Engineer: What is the target here? I have these two chains.
Target: MELMALVRHPEKPGELLNINIKDCWFIETVNRVITYHHADGKKYEAAQSFKDFEGSSHLREMKMMRMDNSNFVRIPAIKHYDQKSRTVFFENNVTEFSKMAYIARKNHTLLQNLMKSQHDHN
Starting binder: SEEEERQESLEIIEENIKVYFKYFKYLIKKGRPKKEIFMIFNLLMGLVLVFRLFNEGELNPEVKKILEEAIKEAKKIFGDDPEFKKIVKHFE

Predicted complex (target, then binder):
Amino acid sequence: MELMALVRHPEKPGELLNINIKDCWFIETVNRVITYHHADGKKYEAAQSFKDFEGSSHLREMKMMRMDNSNFVRIPAIKHYDQKSRTVFFENNVTEFSKMAYIARKNHTLLQNLMKSQHDHN
Amino acid sequence: SEEEERQESLEIIEENIKVYFKYFKYLIKKGRPKKEIFMIFNLLMGLVLVFRLFNEGELNPEVKKILEEAIKEAKKIFGDDPEFKKIVKHFE
């Protein structure tokens, strides 16, 4: 498991996501906020306070956000799709440590249609 | 000054480490799912790595104590799990 940083979503207020620290060009503090400069060219501000954790249910449910720059996951590699969380897995016997990718809401219907043709079972 | 900025950054990173460590222990105390505890452990270790980057590869005594305590507590939960061992390997 690579080391991750929990950061605020730059476009969705109140939403948190994980980024891989090794993908950051550099890290600095700006106005007392740890700021990650990611290889994708974006700046991500750390989730830094207990208020961030307790005011949000994200950590309790621990929904992983998309971690790469691709808008799409390679469909043939998907073994399982959890519709409620819009999360795909790449192995049949999913555990709490399985690799996963989050699917953007706009792609939900497309993914479901593609998974139907592959005889997916939820 | 540049040194003052670096020391402020280290202070901020250490404060974050303390917050994440407190939350890590809280999740354990509340018996939250292992998945949640493991993710917080990973995030905490990520902050310790960031501290080390700012501090010329070193940890101060307070951060080192937190690192050791967090690994000890996580070992009780995850044991010989390969993904846990991979995280700990960053600090060996």

Analyst: It is an HTH LytTR-type domain-containing protein from Paenibacillus sp. Leaf72, perhaps only one domain of it. LytTR domains are DNA-binding modules common in bacterial transcription regulators.

Engineer: And the site?

Analyst: On the target, greasy strand residues M4, L6, I27 and I34 sit beside the chain's first residues, M1 to L3. Next to them is a helix offering F50, F53 and E54, and charge comes from R32 and R60. The binder is a 92-residue helical minibinder that meets this surface with helices 1, 2 and 4. Both the structures and the binding outcomes discussed here are computer estimates drawn from predicted interfaces; nothing has been measured.

Engineer: The starting design is the reference, then. First, E8D with E11Q, both on helix 1. E8 forms a salt bridge with target R32; E11 has no lasting contact. Is binding to the target preserved in this variant?

Analyst: Yes, essentially preserved, by prediction, so the reference stays. D8 loses the salt bridge, perhaps because its side chain is shorter, and Q11 still touches nothing. The pose shifts, and binder E36 picks up a salt bridge with target R60, which may compensate.

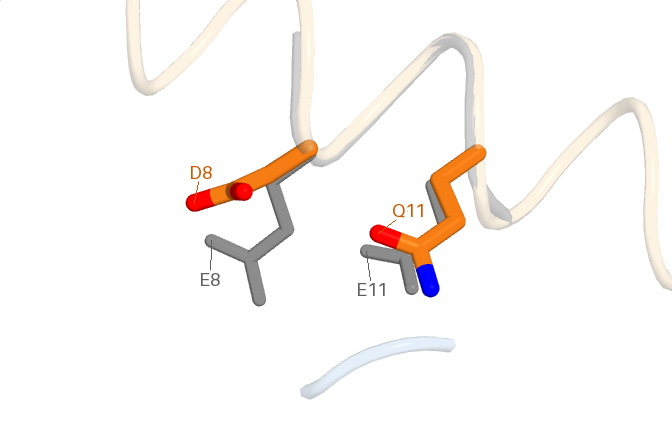
E8D and E11Q, with the old side chains in gray and the new in orange; the target is blue, but none of its residues is close enough to be drawn. Dashes in these pictures mark polar contacts in a single prediction; the description keeps to bonds found in a majority of the models.

Engineer: Thinking about G46L for the binder, on helix 2. G46 only grazes target L3, M4 and I21. Worth it?

Analyst: Probably not; binding is predicted to fall sharply. The model no longer places the binder reliably, so there are no new contacts to read. A likely reason is bulk: leucine needs room that glycine leaves free. The reference is unchanged.

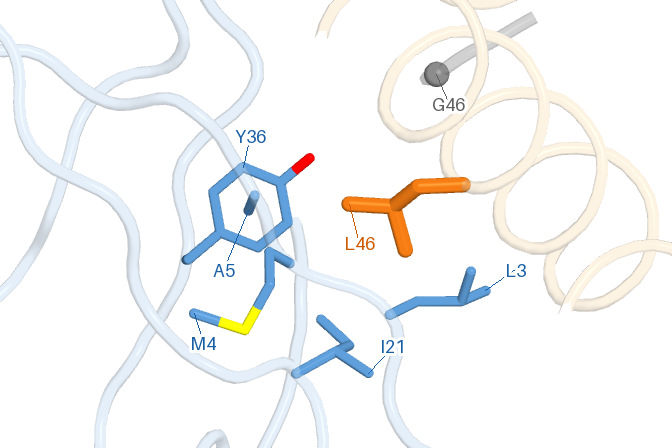
G46L beside target residues L3, M4, A5, I21 and Y36.

Engineer: Next, Y20I, F78M and F91W together. Y20, on helix 1, hydrogen-bonds to the backbone of target A47 and packs against F53. F78 touches nothing on the target, and F91, on helix 4, packs against L3. Is binding impaired?

Analyst: Yes, severely impaired in the prediction, again without a dependable pose. Isoleucine has no hydroxyl to replace tyrosine's hydrogen bond, which may matter, but three substitutions came together and the blame can't be divided. The reference stays.

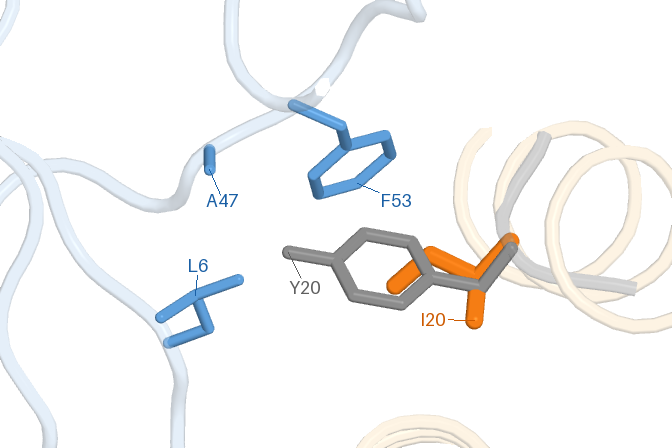
Y20I beside target residues L6, A47 and F53.

Engineer: Say what F54M plus K86E does to the interaction with the target. F54, on helix 2, packs against I27 and E28; K86, on helix 4, just brushes M1.

Analyst: It tightens the interaction, by prediction, and this variant becomes the reference. M54 keeps I27 but drops E28, while E86 packs against M1 and hydrogen-bonds to its backbone. That new contact may help, though the pair doesn't show which substitution matters.

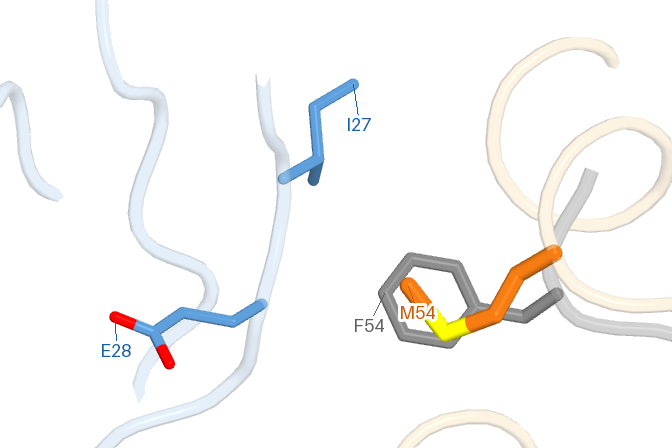
F54M beside target residues I27 and E28.

Engineer: On that new reference, G46D with H90M. G46 still only grazes L3, M4 and I21. H90, on helix 4, hydrogen-bonds to the backbone of M1 and packs against L3. Is binding preserved?

Analyst: No, it's predicted to be greatly reduced, and the pose is unreliable. Aspartate puts both size and charge where glycine had neither, a plausible cause, but H90M could contribute too. The reference stays.

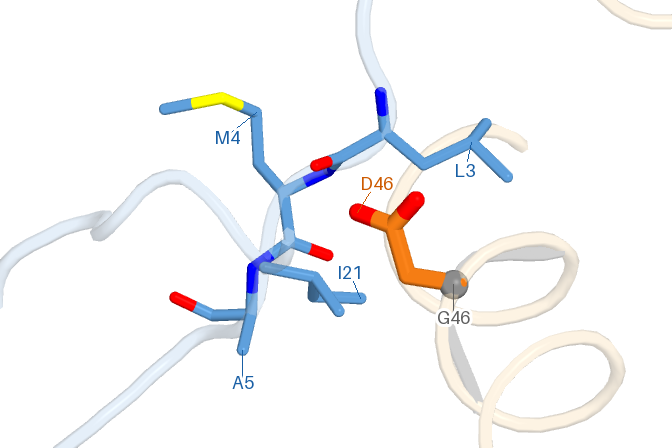
G46D, laid onto the earlier design's pose, beside target residues L3, M4, A5 and I21.

Engineer: Thinking about K22E, alone, on helix 1. K22 lies against target F50. Worth it?

Analyst: Probably not; binding is predicted to fall. E22 has no lasting contact with the target. The likely loss is the packing that lysine's long chain gave F50, which the shorter, acidic glutamate doesn't replace. The reference is kept.

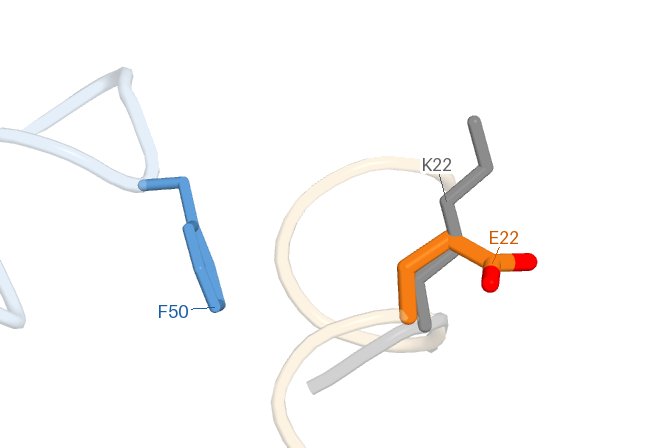
K22E beside target residue F50.

Engineer: Now Y23D, H90A and F91I. Y23, on helix 1, packs against F50 and F53; H90 has the M1 and L3 contacts just described, and F91 packs against L3. Is binding impaired by the set?

Analyst: Yes, impaired, according to the prediction. D23 gains a hydrogen bond to S49 and keeps F50 but loses F53, while A90 and I91 only skim L3. Trading an aromatic ring for a small charged group probably costs greasy contact, though the three effects can't be separated. The reference doesn't move.

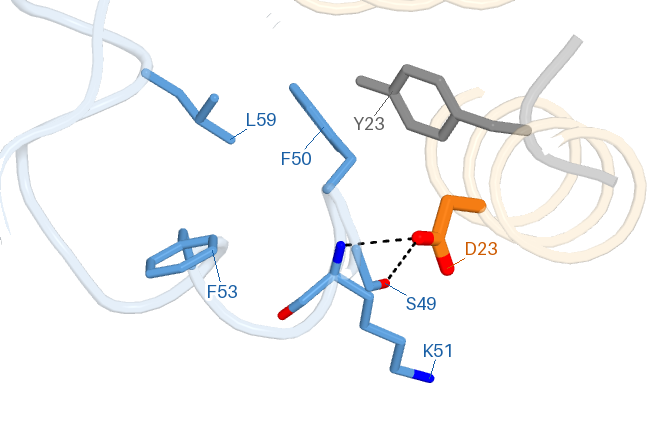
Y23D beside target residues S49, F50, K51, F53 and L59.

Engineer: Say what L43A does to the interaction. L43, on helix 2, packs against M4, A5 and L6.

Analyst: It tightens the interaction, by prediction, and the variant becomes the reference. A43 itself merely grazes M4 and L6, but binder Y20 now hydrogen-bonds to the backbone of L6 and Y23 packs against E54. The smaller side chain may let its neighbors settle closer. As the only substitution, it gets the credit.

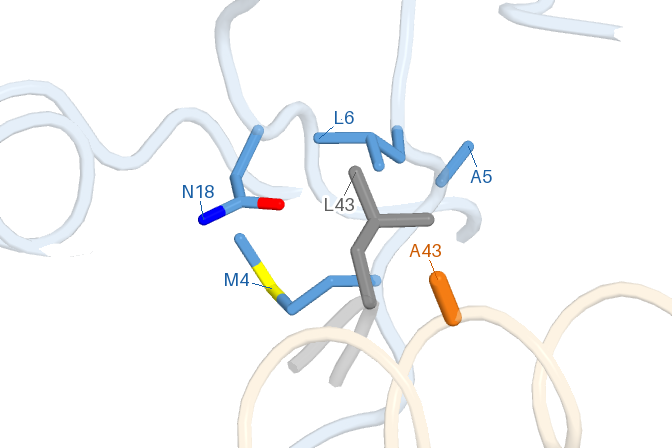
L43A beside target residues M4, A5, L6 and N18.

Engineer: Three more on that reference: N16T, K30E and M54F. N16, on helix 1, packs against I34 and Q48; K30 touches nothing; M54 only grazes I27. Is binding preserved?

Analyst: Preserved and improved, by prediction, so this variant is the new reference. T16 keeps both contacts and adds a hydrogen bond to Q48, F54 packs more fully against I27, and E30 still touches nothing. Threonine can offer both a methyl and a hydroxyl here, which may help, but the gain belongs to the set.

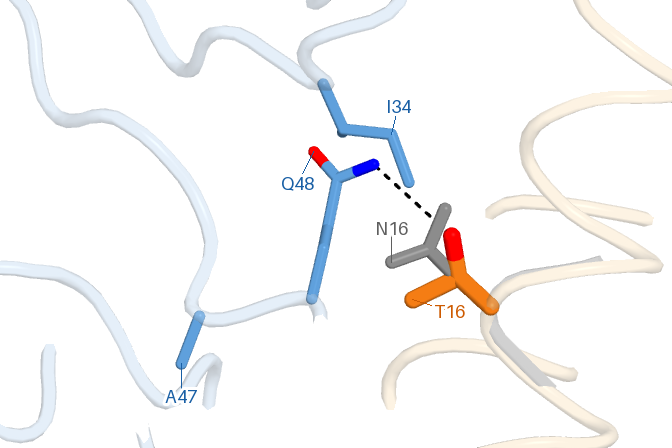
N16T beside target residues I34, A47 and Q48.

Engineer: Thinking about I12H, on helix 1. I12 packs against target T29 and R32. Worth it?

Analyst: Probably not; a drop in binding is predicted. H12 keeps those contacts, adds V33 and hydrogen-bonds to the backbone of R32, yet T16 loses its bond to Q48. The contacts don't clearly explain the fall; a more polar side chain in a greasy spot may be part of it. The reference stays.

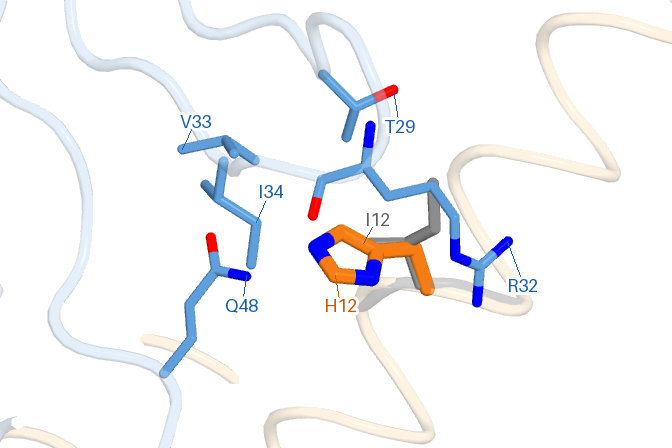
I12H, with the old binder laid onto the new pose, beside target residues T29, R32, V33, I34 and Q48.

Engineer: N42S with F91V, then. N42, on helix 2, hydrogen-bonds to the backbone of E2 and M4 and packs against M4; F91 packs against L3. Is binding impaired?

Analyst: Yes, impaired, by prediction. S42 only skims L3 and M4, while V91 still packs against L3. Serine's shorter side chain probably can't replace asparagine's hydrogen bonds, though F91V may share the blame. The reference is unchanged.

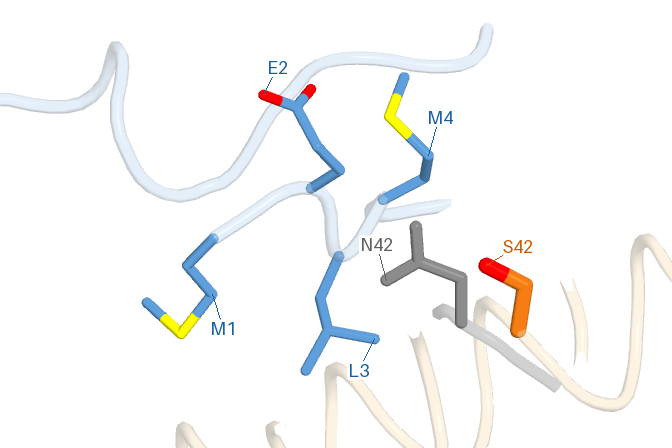
N42S beside target residues M1, E2, L3 and M4.

Engineer: Say what I13V, V19S and L49Y do together. I13 packs against I34, V19 against S49 and F50, and L49, on helix 2, against L3 and I21.

Analyst: They loosen the interaction, in the model's estimate. V13 and Y49 keep their partners, but S19 gives up its packing for a hydrogen bond to the backbone of Q48. Losing greasy contact with F50 is a plausible cause, not an isolated one. The reference holds.

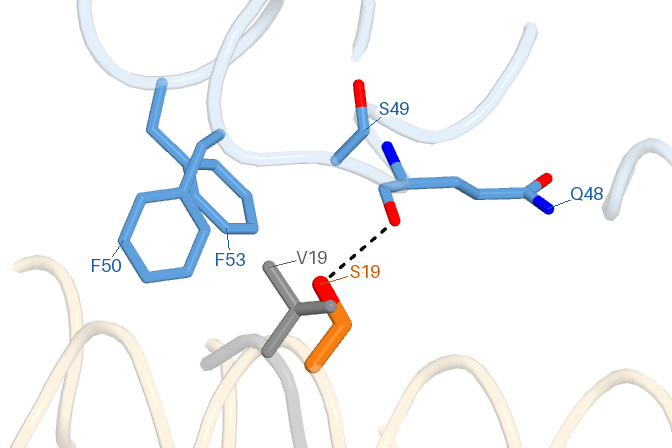
V19S beside target residues Q48, S49, F50 and F53.

Engineer: E8D again, now with S9T, both on helix 1. E8 only grazes target R32 in this reference; S9 hydrogen-bonds to T29 and packs against it. Is binding preserved?

Analyst: No, it's predicted to be reduced. T9 keeps both contacts with T29, and D8 loses its light touch on R32. That is too little to explain the result, and the two substitutions aren't separated. The reference stays.

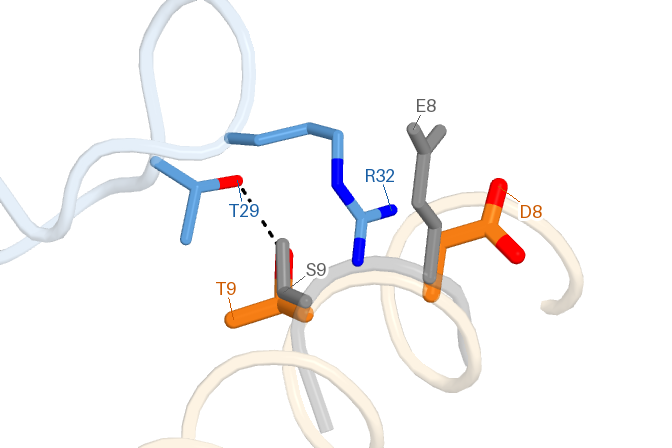
S9T and E8D beside target residues T29 and R32.

Engineer: Thinking about K22Q with E83D. K22 packs against F50, and E83, on helix 4, against M1. Worth it?

Analyst: Not for binding; no real change is expected, so the reference is kept. Q22 still packs against F50 and D83 against M1. Unlike glutamate, glutamine carries no negative charge, which may be why it keeps its place.

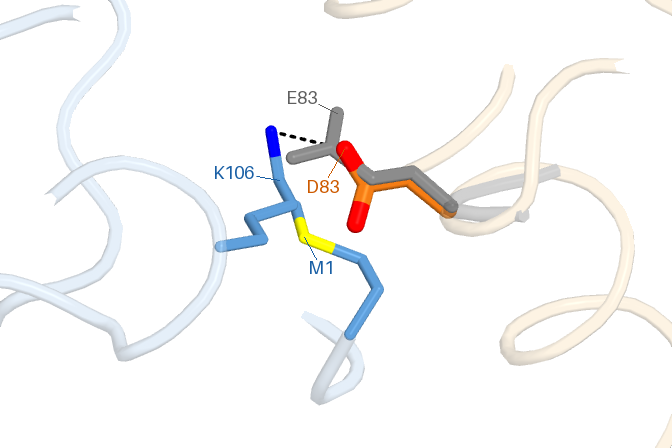
E83D, with the old binder laid onto the new pose, beside target residues M1 and K106.

Engineer: N42S once more, this time with F54M. N42 has the same bonds to E2 and M4, and F54 packs against I27. Is binding impaired?

Analyst: Yes, impaired, by prediction. S42 again only skims L3 and M4, and M54 just brushes I27. Lost hydrogen bonds at position 42 are a likely contributor, but F54M came along too. The reference stays.

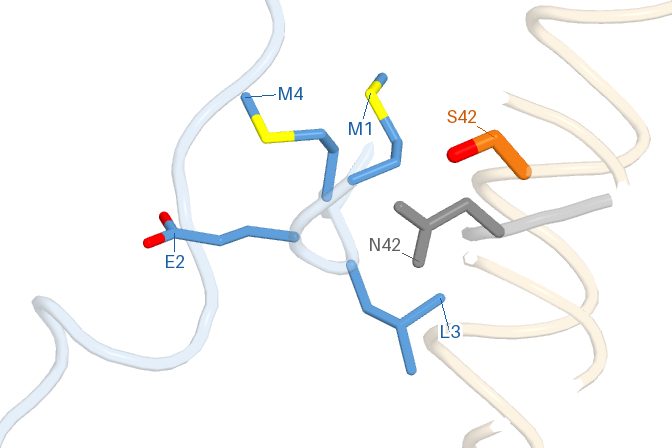
N42S beside target residues M1, E2, L3 and M4.

Engineer: Say what A43Q does. A43 only grazes M4 and L6.

Analyst: It loosens the interaction, by prediction, despite new contacts: Q43 packs against L6 and hydrogen-bonds to N18. Meanwhile Y23 loses its hydrogen bond and packing with target E54. As with leucine earlier, a larger side chain here may crowd its neighbors. The reference remains.

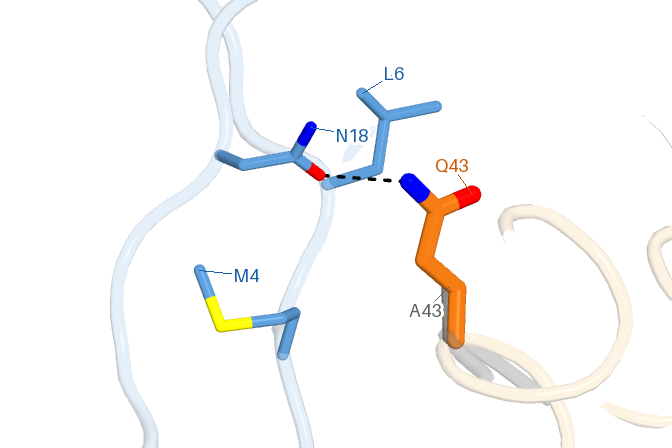
A43Q beside target residues M4, L6 and N18.

Engineer: Y20V, alone. Y20 now hydrogen-bonds to the backbone of L6 and A47 and packs against A47 and F53. Is binding preserved?

Analyst: No, it's predicted to be greatly reduced. V20 still packs against F53 but makes neither hydrogen bond. Valine lacks both the hydroxyl and the ring, which probably explains much of the loss. The reference stays.

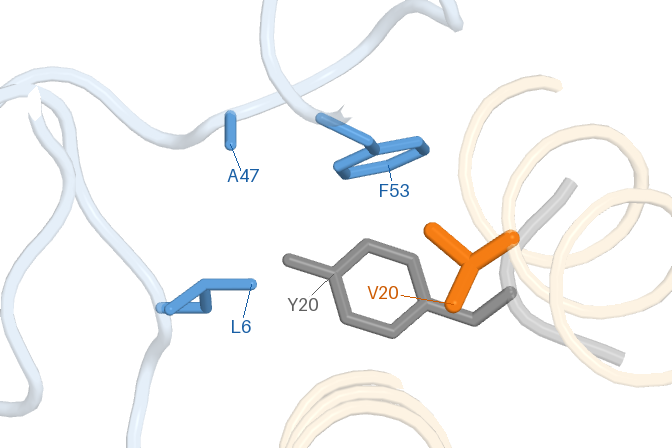
Y20V beside target residues L6, A47 and F53.

Engineer: Thinking about R32N in the binder's loop after helix 1. Binder R32 forms a salt bridge with target E54, though it also sits near the like-charged R60. Worth it?

Analyst: Probably not; binding is predicted to fall. N32 only brushes K63, and Y23 loses its contacts with E54 too. Neutral asparagine can't form the salt bridge, a likely reason. The reference is unchanged.

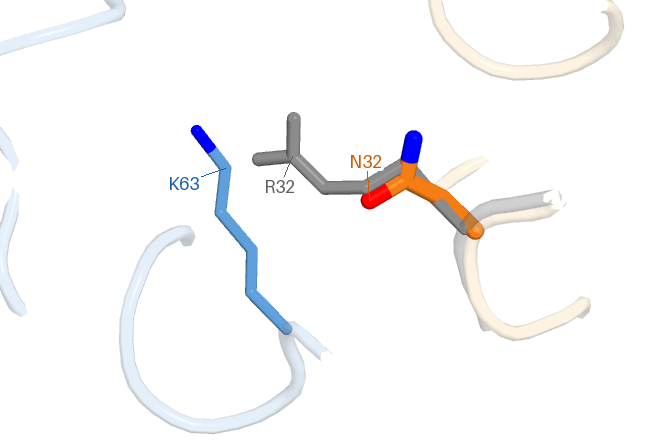
R32N, with the old binder laid onto the new pose, beside target residue K63.

Engineer: I12V, Y20F and L47A together. I12 packs against target T29 and R32, Y20 has the contacts just described, and binder L47, on helix 2, grazes I34 and Y36. Is binding impaired?

Analyst: Yes, badly impaired, by prediction. V12 keeps its partners, F20 keeps F53 but loses both hydrogen bonds, and A47 on the binder touches nothing. The missing hydroxyl at position 20 is the likeliest cause, though not an isolated one. The reference stays.

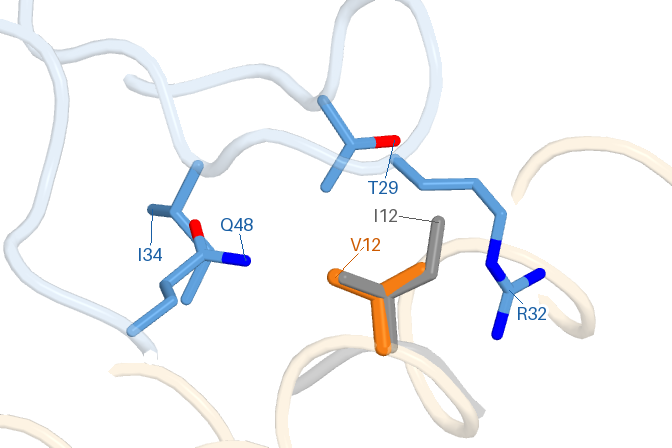
I12V beside target residues T29, R32, I34 and Q48.

Engineer: So which design finishes as the best?

Analyst: The variant that brought in N16T, K30E and M54F. Relative to the start it carries N16T, K30E, L43A and K86E, with position 54 back to phenylalanine, and it is predicted to bind far better than the starting design.
Final binder: SEEEERQESLEIIEETIKVYFKYFKYLIKEGRPKKEIFMIFNALMGLVLVFRLFNEGELNPEVKKILEEAIKEAKKIFGDDPEFKEIVKHFE

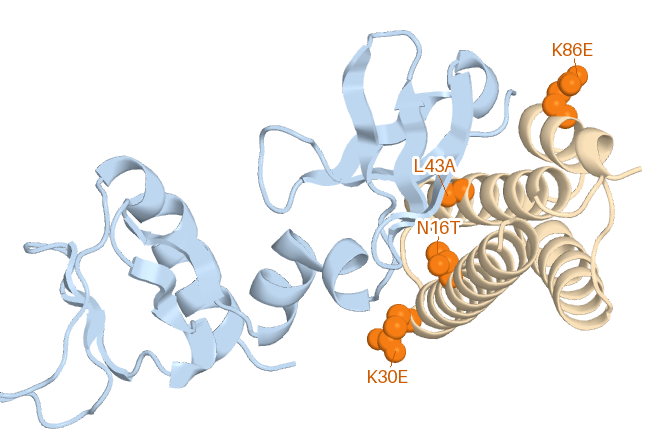
The whole final complex, with the target in pale blue, the binder in pale orange, and the side chains that differ from the start as orange spheres.

Engineer: What does this target want from a binder?

Analyst: The predictions favor a tyrosine at position 20 above all: its hydroxyl reaches the backbone of L6 and A47 while its ring covers F53, and every replacement tried is predicted to be far worse, including valine alone. Beside it, position 22 wants a side chain that lies along F50 without negative charge; lysine and glutamine both seem to serve, glutamate doesn't. Position 12 favors greasy isoleucine over histidine, and binder R32 is worth keeping for its salt bridge with E54.

Helix 2 needs to stay slim where it crosses the target's first strand. Alanine at position 43 is favored over both leucine and glutamine, and G46 is best left alone: leucine there is predicted to be ruinous, and aspartate fared as badly, though alongside another substitution. N42 probably earns its place through hydrogen bonds to the backbone of E2 and M4, since both variants with serine are predicted to be weaker, each with a second change.

Engineer: And what stays open?

Analyst: Position 54, where phenylalanine and methionine each arrived in an improved set. Y23, H90 and F91 look useful against F50, F53 and L3, but were only changed in groups. The gains that came with T16 and E86 were shared as well. And a new contact isn't a gain in itself: I12H and A43Q both added some, and both are predicted to bind less well.